Engineer: The surface in question is a set of helical faces and a connecting loop on the small subunit of exodeoxyribonuclease VII from Gammaproteobacteria. The binder covering it is a nanobody.

Target sequence: MSRDTYEANIAFIEQTVKRLERNEVSIDELETLAREFADARKFCADRLTRIESVVQATLGAEEDQSGERT

Starting nanobody: ELQLVESGGGLVQAGGSLTVSCAASGRTSGISIMGWSRQAPGKERELVAGIRSDGSTKYADSVKGRFTISRDNAKNTLYLQMNSLKPEDTAMYYCAASQLTRYPTGDPSLTYYWGQGTQVTVSG

Predicted complex (target, then binder):
Amino acid sequence: MSRDTYEANIAFIEQTVKRLERNEVSIDELETLAREFADARKFCADRLTRIESVVQATLGAEEDQSGERT
Amino acid sequence: ELQLVESGGGLVQAGGSLTVSCAASGRTSGISIMGWSRQAPGKERELVAGIRSDGSTKYADSVKGRFTISRDNAKNTLYLQMNSLKPEDTAMYYCAASQLTRYPTGDPSLTYYWGQGTQVTVSG
Repeated sequence: MSRDTYEANIAFIEQTVKRLERNEVSIDELETLAREFADARKFCADRLTRIESVVQATLGAEEDQSGERT
Repeated sequence: ELQLVESGGGLVQAGGSLTVSCAASGRTSGISIMGWSRQAPGKERELVAGIRSDGSTKYADSVKGRFTISRDNAKNTLYLQMNSLKPEDTAMYYCAASQLTRYPTGDPSLTYYWGQGTQVTVSG
């Protein structure tokens, strides 16, 4: 819910996987947990997509300048 | 993808017994928790019983002592034995399962699946 950073969402995902493997998750919370898990994965995927786009634009600009100078 | 299909519902007299089944098919690896929920007309869905991969179980107070959940991991089938049925048990019974898998990248995926439900009707 208050997960607004990449690190917080990754920590939630990792902790959730560990809880499932250790049989520490109640069936009562499972549907909500699965929804929150999907939200956290989407948050992280969206963040990585934005970072990748910035990196590609930066690399493309540097590559263009380097190729033109040589 | 995982598919869940319930069966075994029907009409039964109060005090009677009924077993409902849920068959899991498709990509069945990584199923960890399975369970039964029910929804009566005009009521919210409630969790009835759950069973973990290690065999540990949980029951709603309203069904404890009357209902028994079990799973056959070799057949990927979940059962709910319902004894001493009451009119209040009338509901659509849904099978649910959680599946934890990993993409080739190693990223985990947790997905919660529902069946279409099977109707149980208890008449006095």

Analyst: All structures and binding effects here are computed estimates, with no experimental test behind them. Numbering runs sequentially along each chain, with no antibody scheme. Each trial alters the binder and is compared with the reference, the best design so far.

Engineer: What does p.Pro108Glu in CDR3 do?

Analyst: The starting design has no reliable placement on the target, so the proline's contacts are unknown. The replacement is predicted to be deleterious. The variant cannot be placed either, leaving no structural explanation.

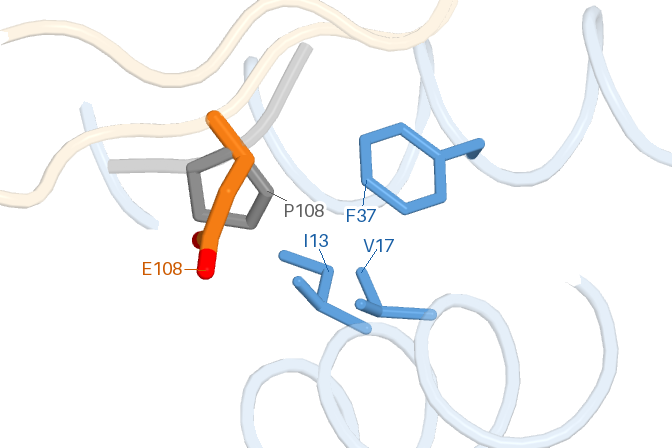
Replacement p.Pro108Glu, with the old side chain gray, the new one orange, and target Ile13, Val17 and Phe37 blue. Dashes in these pictures mark polar contacts in a single prediction; only those that persist from model to model count as bonds in the text.

Engineer: And p.Ser98Leu, also in CDR3?

Analyst: The serine's contacts are likewise unknown. This is predicted to be beneficial and becomes the reference. The binder now adopts a credible pose with Leu98 against target Leu30, suggesting that a nonpolar contact helps anchor it.

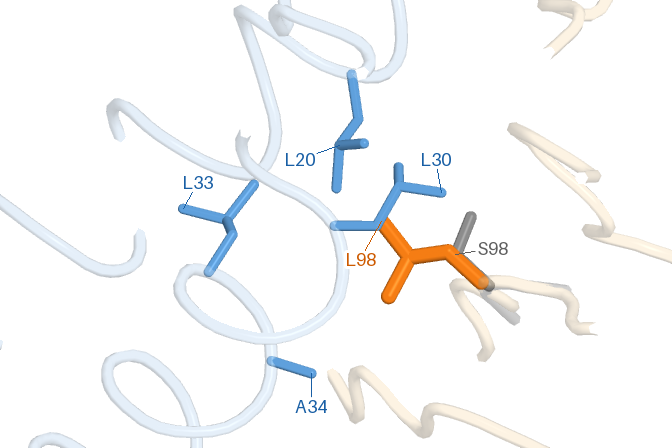
Replacement p.Ser98Leu with target Leu20, Leu30, Leu33 and Ala34.

Engineer: How about p.Ser56Tyr in CDR2?

Analyst: The serine only grazes target Ile27. The change is predicted to be neutral, so the reference stands. Tyr56 and binder Ile33 now rest on Ile27 while binder Leu47 leaves it, perhaps an even trade.

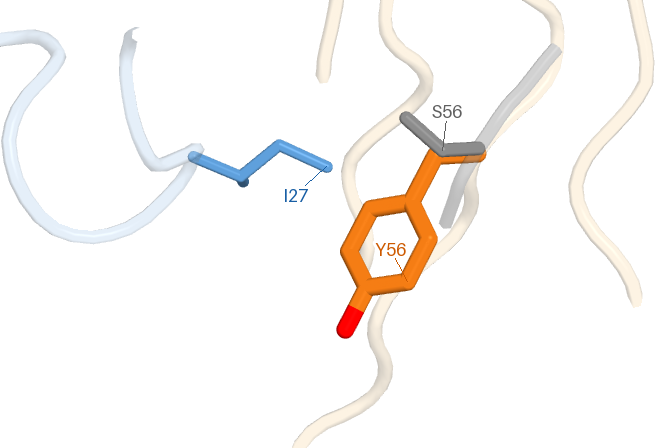
Replacement p.Ser56Tyr with target Ile27.

Engineer: What happens with p.Arg52Trp in CDR2?

Analyst: The arginine hydrogen-bonds to the backbone of target Asn23 and Val25 and lies against Asn23 and Ile27. Tryptophan is predicted to be deleterious. The pose becomes uncertain, possibly because a broad, rigid ring fits poorly beside this target loop.

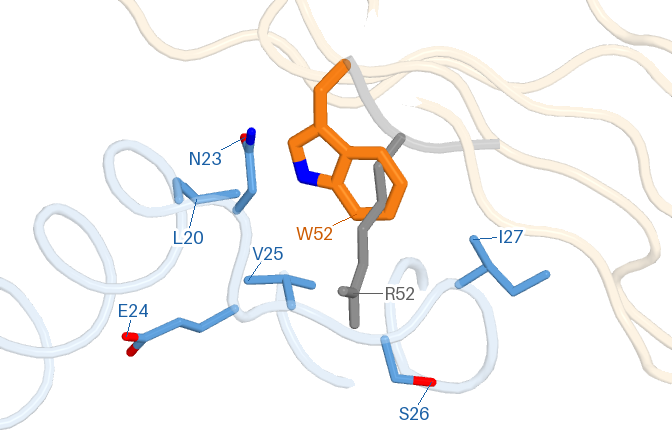
Replacement p.Arg52Trp with target Leu20 and Asn23 through Ile27.

Engineer: Suppose p.Ser53Ala in CDR2 comes with p.Leu100Thr in CDR3?

Analyst: Ser53 hydrogen-bonds to target Asn23, and Leu100 covers target Val17 and Leu20. The pair is predicted to be strongly deleterious, with no dependable pose. Removing the serine's hydroxyl could matter, as could putting a small polar residue on a hydrophobic patch, but the trial cannot separate them.

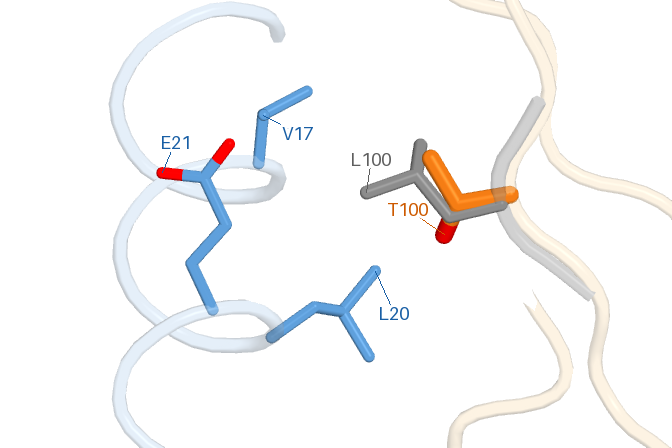
Replacement p.Leu100Thr with target Val17, Leu20 and Glu21.

Engineer: What about p.Leu110His in CDR3?

Analyst: The leucine sits among target Leu20, Leu33 and Phe37. Histidine is predicted to be strongly deleterious, and the binder can no longer be placed reliably. Its polar ring would probably give up water without finding hydrogen-bond partners among those side chains.

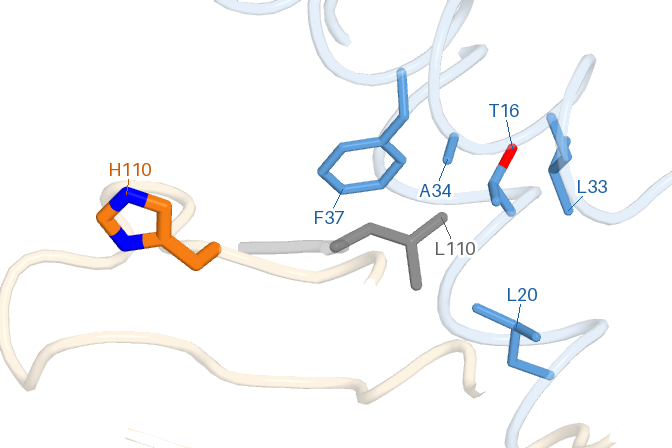
Replacement p.Leu110His, laid onto the earlier design's pose, with target Thr16, Leu20, Leu33, Ala34 and Phe37.

Engineer: How does p.Lys58Glu in CDR2 fare?

Analyst: The lysine contacts target Ile27 and Asp28, forming a salt bridge with the latter. Reversing the charge is predicted to be beneficial and is carried forward. Glu58 lies against target Ser26 and Ile27, hydrogen-bonding to Ser26 and the Ile27 backbone. Exposed backbone amides near a helix's start suit a carboxylate, which may outweigh repulsion from nearby Asp28.

Elsewhere, binder Arg45 gains a salt bridge to target Glu31, binder Ser32 meets target Leu20, and binder Ser53 adds a backbone hydrogen bond to target Asn23. Binder Ile33 and Arg52 lose touch with target Val25 and Ile27, respectively.

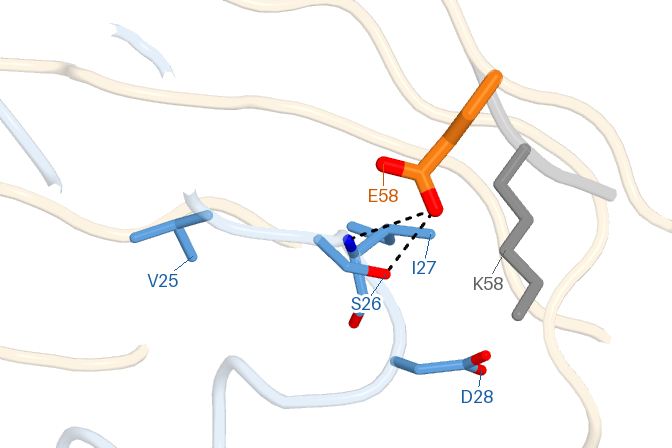
Replacement p.Lys58Glu with target Val25, Ser26, Ile27 and Asp28.

Engineer: And p.Leu100Val together with p.Leu110Ile?

Analyst: Leu100 touches target Val17 and Leu20, while Leu110 touches target Leu20, Leu33 and Phe37. The combination is predicted to be strongly deleterious. Val100 scarcely reaches its partners, Ile110 trades Leu33 for Val17, and binder Pro108 loses its backbone hydrogen bond to target Arg41, though other contacts form. Branching nearer the backbone may fit this patch badly, but neither replacement can be blamed alone.

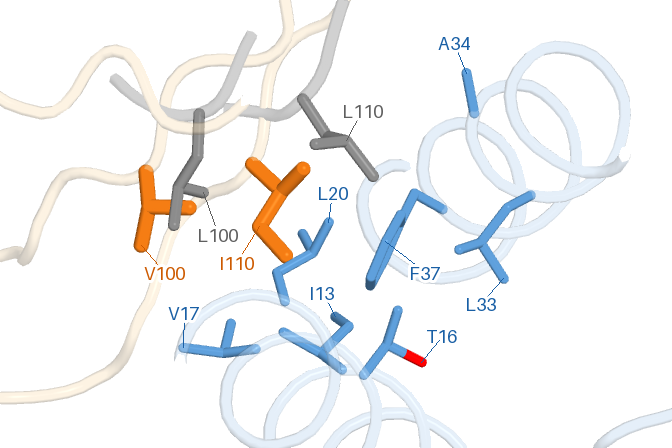
Replacements p.Leu100Val and p.Leu110Ile with target residues including Val17, Leu20, Leu33 and Phe37.

Engineer: What comes of p.Ser32Arg in CDR1 with p.Tyr112Leu in CDR3?

Analyst: Ser32 touches target Leu20, and Tyr112 lies on target Leu30 and Glu31. This pair is predicted to be beneficial, and both enter the reference. Those contacts persist, and Arg32 adds hydrogen bonds to the backbone of target Leu20 and Glu21. Binder Ile33 and Trp114 also pick up target Val25 and Glu31, respectively. Arginine may suit exposed carbonyls at the helix's end, or leucine may fit more snugly, so the credit is unresolved.

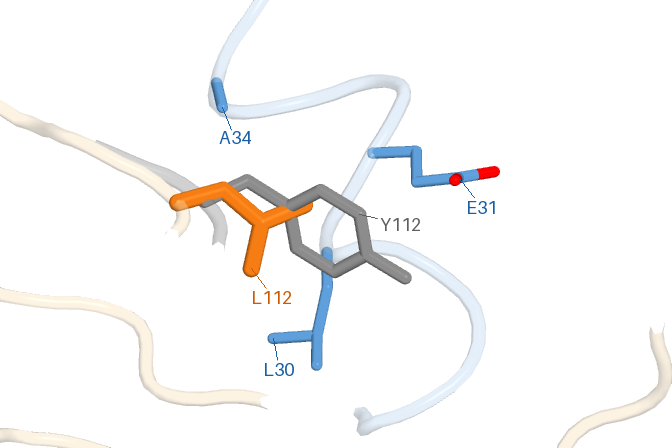
Replacement p.Tyr112Leu with target Leu30, Glu31 and Ala34.

Engineer: What does p.Pro108Val do?

Analyst: In this reference, the proline rests on target Ile13, Val17 and Phe37, and its backbone hydrogen-bonds to target Arg41. Valine is predicted to be neutral and is not kept. It retains only Phe37 and the hydrogen bond. New salt bridges, from binder Arg102 to target Glu21 and binder Asp107 to target Arg41, may compensate.

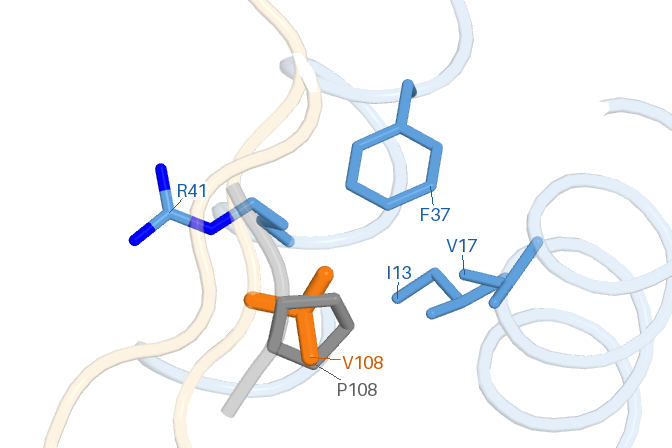
Replacement p.Pro108Val with target Ile13, Val17, Phe37 and Arg41.

Engineer: And p.Ser53Tyr?

Analyst: The serine hydrogen-bonds to target Asn23 through both side chain and backbone. The replacement is predicted to be neutral, so serine stays. Tyrosine keeps just the backbone bond, suggesting the other is dispensable.

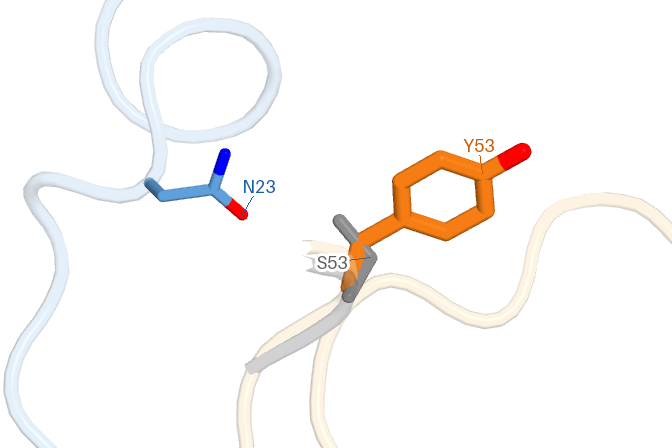
Replacement p.Ser53Tyr with target Asn23.

Engineer: How about p.Ile33Val in CDR1?

Analyst: The isoleucine touches target Val25 and Leu30. Shortening it is predicted to be neutral, leaving the reference unchanged. Valine still reaches Leu30, so the lost Val25 contact probably contributes little.

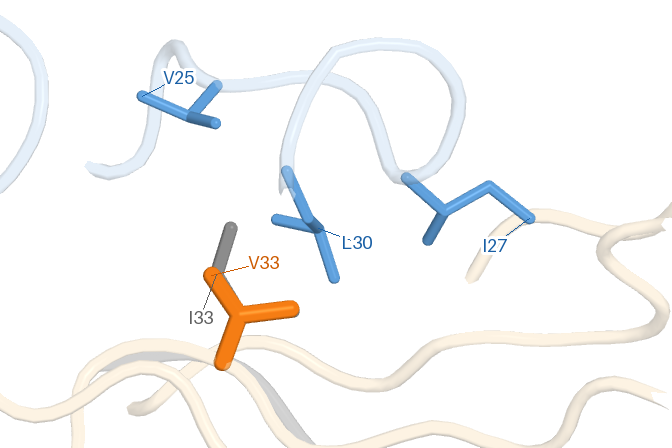
Replacement p.Ile33Val with target Val25, Ile27 and Leu30.

Engineer: What if p.Leu100Tyr accompanies p.Leu110Trp?

Analyst: Leu100 now rests on target Val17, with Leu110 still among target Leu20, Leu33 and Phe37. The pair is predicted to be strongly deleterious and yields no trustworthy pose. One or both rings may overcrowd the patch.

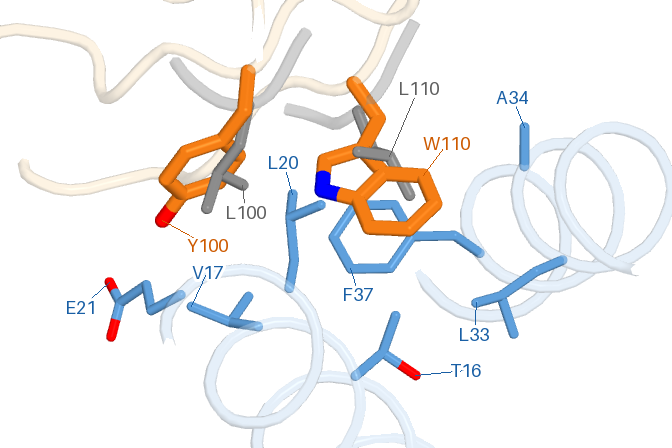
Replacements p.Leu100Tyr and p.Leu110Trp with target residues including Val17, Leu20, Leu33 and Phe37.

Engineer: And p.Leu100Phe by itself?

Analyst: The leucine's partner is again target Val17. Phenylalanine is predicted to be deleterious. It reaches target Leu20 as well, but binder Pro108 leaves Val17 and binder Ser53 loses its backbone bond to target Asn23, while binder Asp54 gains a hydrogen bond there. The ring may nudge the interface out of its preferred fit.

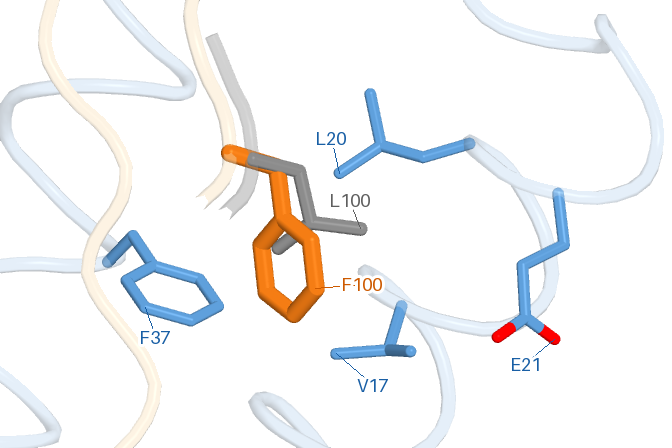
Replacement p.Leu100Phe with target Val17, Leu20, Glu21 and Phe37.

Engineer: How does p.Glu58Tyr compare?

Analyst: The glutamate hydrogen-bonds to target Ser26 and the Ile27 backbone, close to the target's negative Asp28. Tyrosine is predicted to be deleterious. It lies against Ile27 and Asp28 without either bond, and binder Ser53 loses its backbone bond too. Those bonds seem to count for more than added packing on Ile27 and relief from repulsion.

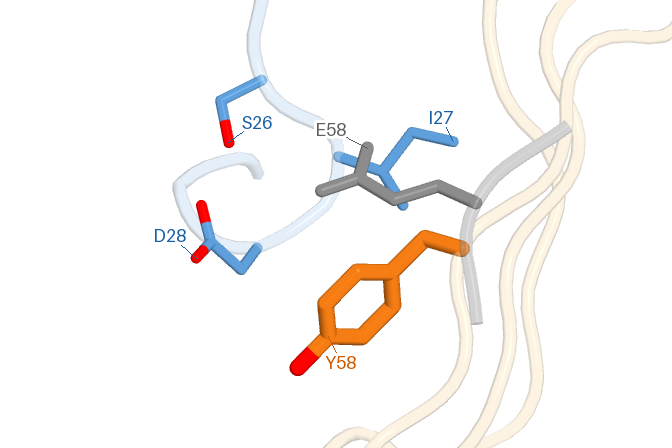
Replacement p.Glu58Tyr with target Ser26, Ile27 and Asp28.

Engineer: What about p.Arg52Leu?

Analyst: Here the arginine touches target Asn23 and hydrogen-bonds to the target's Val25 backbone. Leucine is predicted to be neutral and is not adopted. It keeps the Asn23 contact without the bond, and binder Glu58 is no longer close to target Asp28. Either the bond matters little or reduced repulsion may offset its loss.

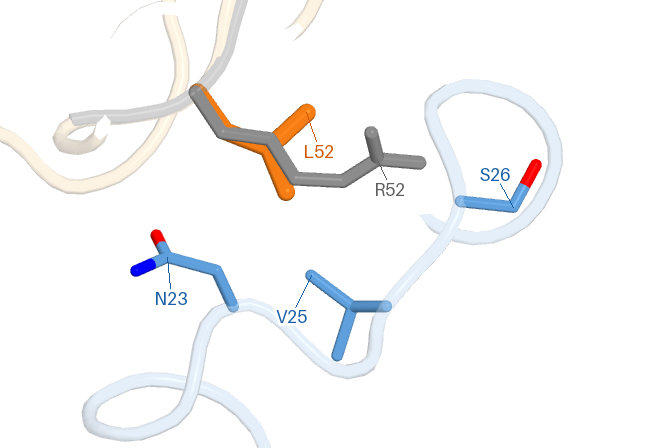
Replacement p.Arg52Leu with target Asn23, Val25 and Ser26.

Engineer: And p.Arg52Gln with p.Leu112Ala?

Analyst: Arg52 starts with those same contacts, and Leu112 lies on target Leu30 and Glu31. The combination is predicted to be deleterious. Glutamine preserves the arginine's contacts, whereas alanine loses Glu31. Among other shifts, binder Ile33 moves from target Leu30 to Ile27. Lost bulk at binder position 112 is a plausible cause, though it is not isolated.

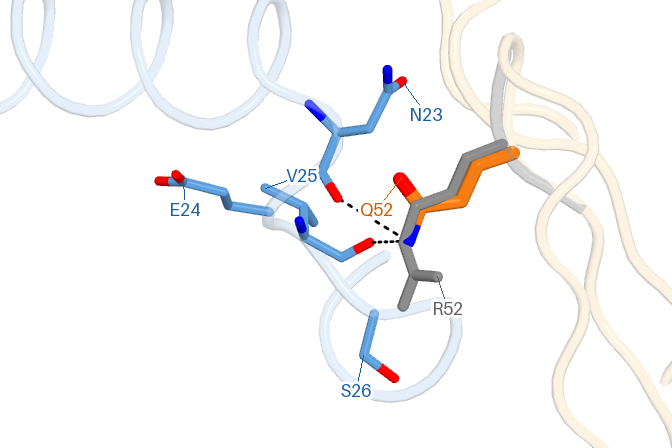
Replacement p.Arg52Gln with target Asn23, Glu24, Val25 and Ser26.

Engineer: What follows from p.Arg32Thr plus p.Ser109Glu?

Analyst: Arg32 touches target Leu20 and bonds to the backbone there and at Glu21, while Ser109 in CDR3 just brushes target Phe37 and Arg41. The pair is predicted to be neutral, and neither is kept. Threonine retains only the packing, and glutamate remains peripheral. This casts doubt on the importance of the arginine's hydrogen bonds.

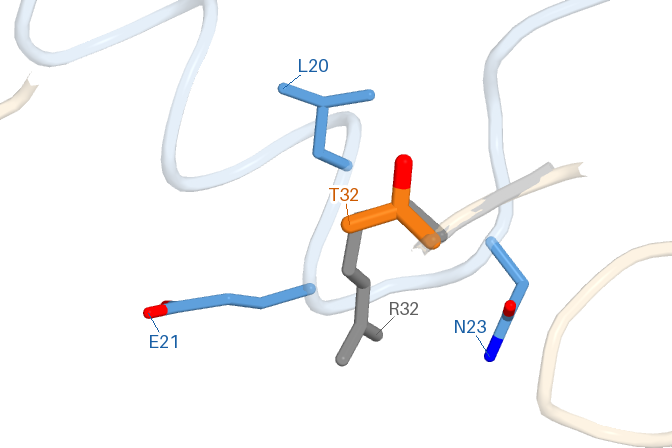
Replacement p.Arg32Thr with target Leu20, Glu21 and Asn23.

Engineer: How does p.Tyr103Asp in CDR3 fare?

Analyst: The tyrosine leans on target Arg41. Aspartate is predicted to be neutral, so the reference holds. It makes no lasting target contact, while binder Asp54 gains a hydrogen bond to target Asn23. The ring's contact appears expendable.

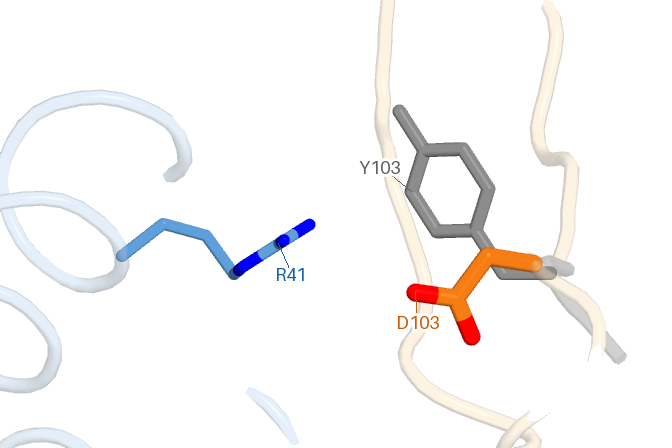
Replacement p.Tyr103Asp with target Arg41.

Engineer: Which variant ranks highest overall?

Analyst: The one carrying p.Ser32Arg, p.Lys58Glu, p.Ser98Leu and p.Tyr112Leu. It is predicted to be far better than the start, with a confidently modelled interface.

Its sequence: ELQLVESGGGLVQAGGSLTVSCAASGRTSGIRIMGWSRQAPGKERELVAGIRSDGSTEYADSVKGRFTISRDNAKNTLYLQMNSLKPEDTAMYYCAALQLTRYPTGDPSLTLYWGQGTQVTVSG

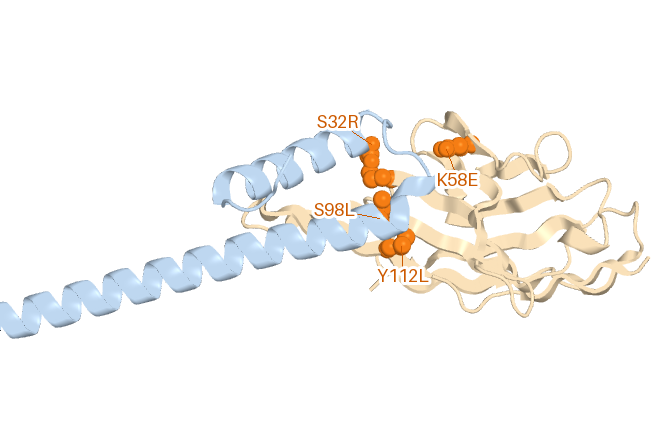
The whole complex, with the target pale blue, the binder pale orange and side chains differing from the start as orange spheres.

Engineer: So what does this target want from a binder?

Analyst: The predictions favor leucines on its hydrophobic helical faces: binder Leu98 on target Leu30, Leu100 on target Val17, and Leu110 among target Leu20, Leu33 and Phe37. Binder Leu112 on target Leu30 and Glu31 looks useful too, though only paired replacements support it. At the loop's edge, they favor glutamate at binder position 58, accepting hydrogen bonds from target Ser26 and the Ile27 backbone.

Binder positions 32, 33, 53, 56, 103 and 109 appear more forgiving. Position 52 accepts leucine but disfavors tryptophan, and 108 accepts valine, while glutamate there fares worse in the starting design. Above all, the predictions favor leaving binder Leu100 and Leu110 intact, since every variant with a polar, aromatic or beta-branched side chain at either position ranks lower.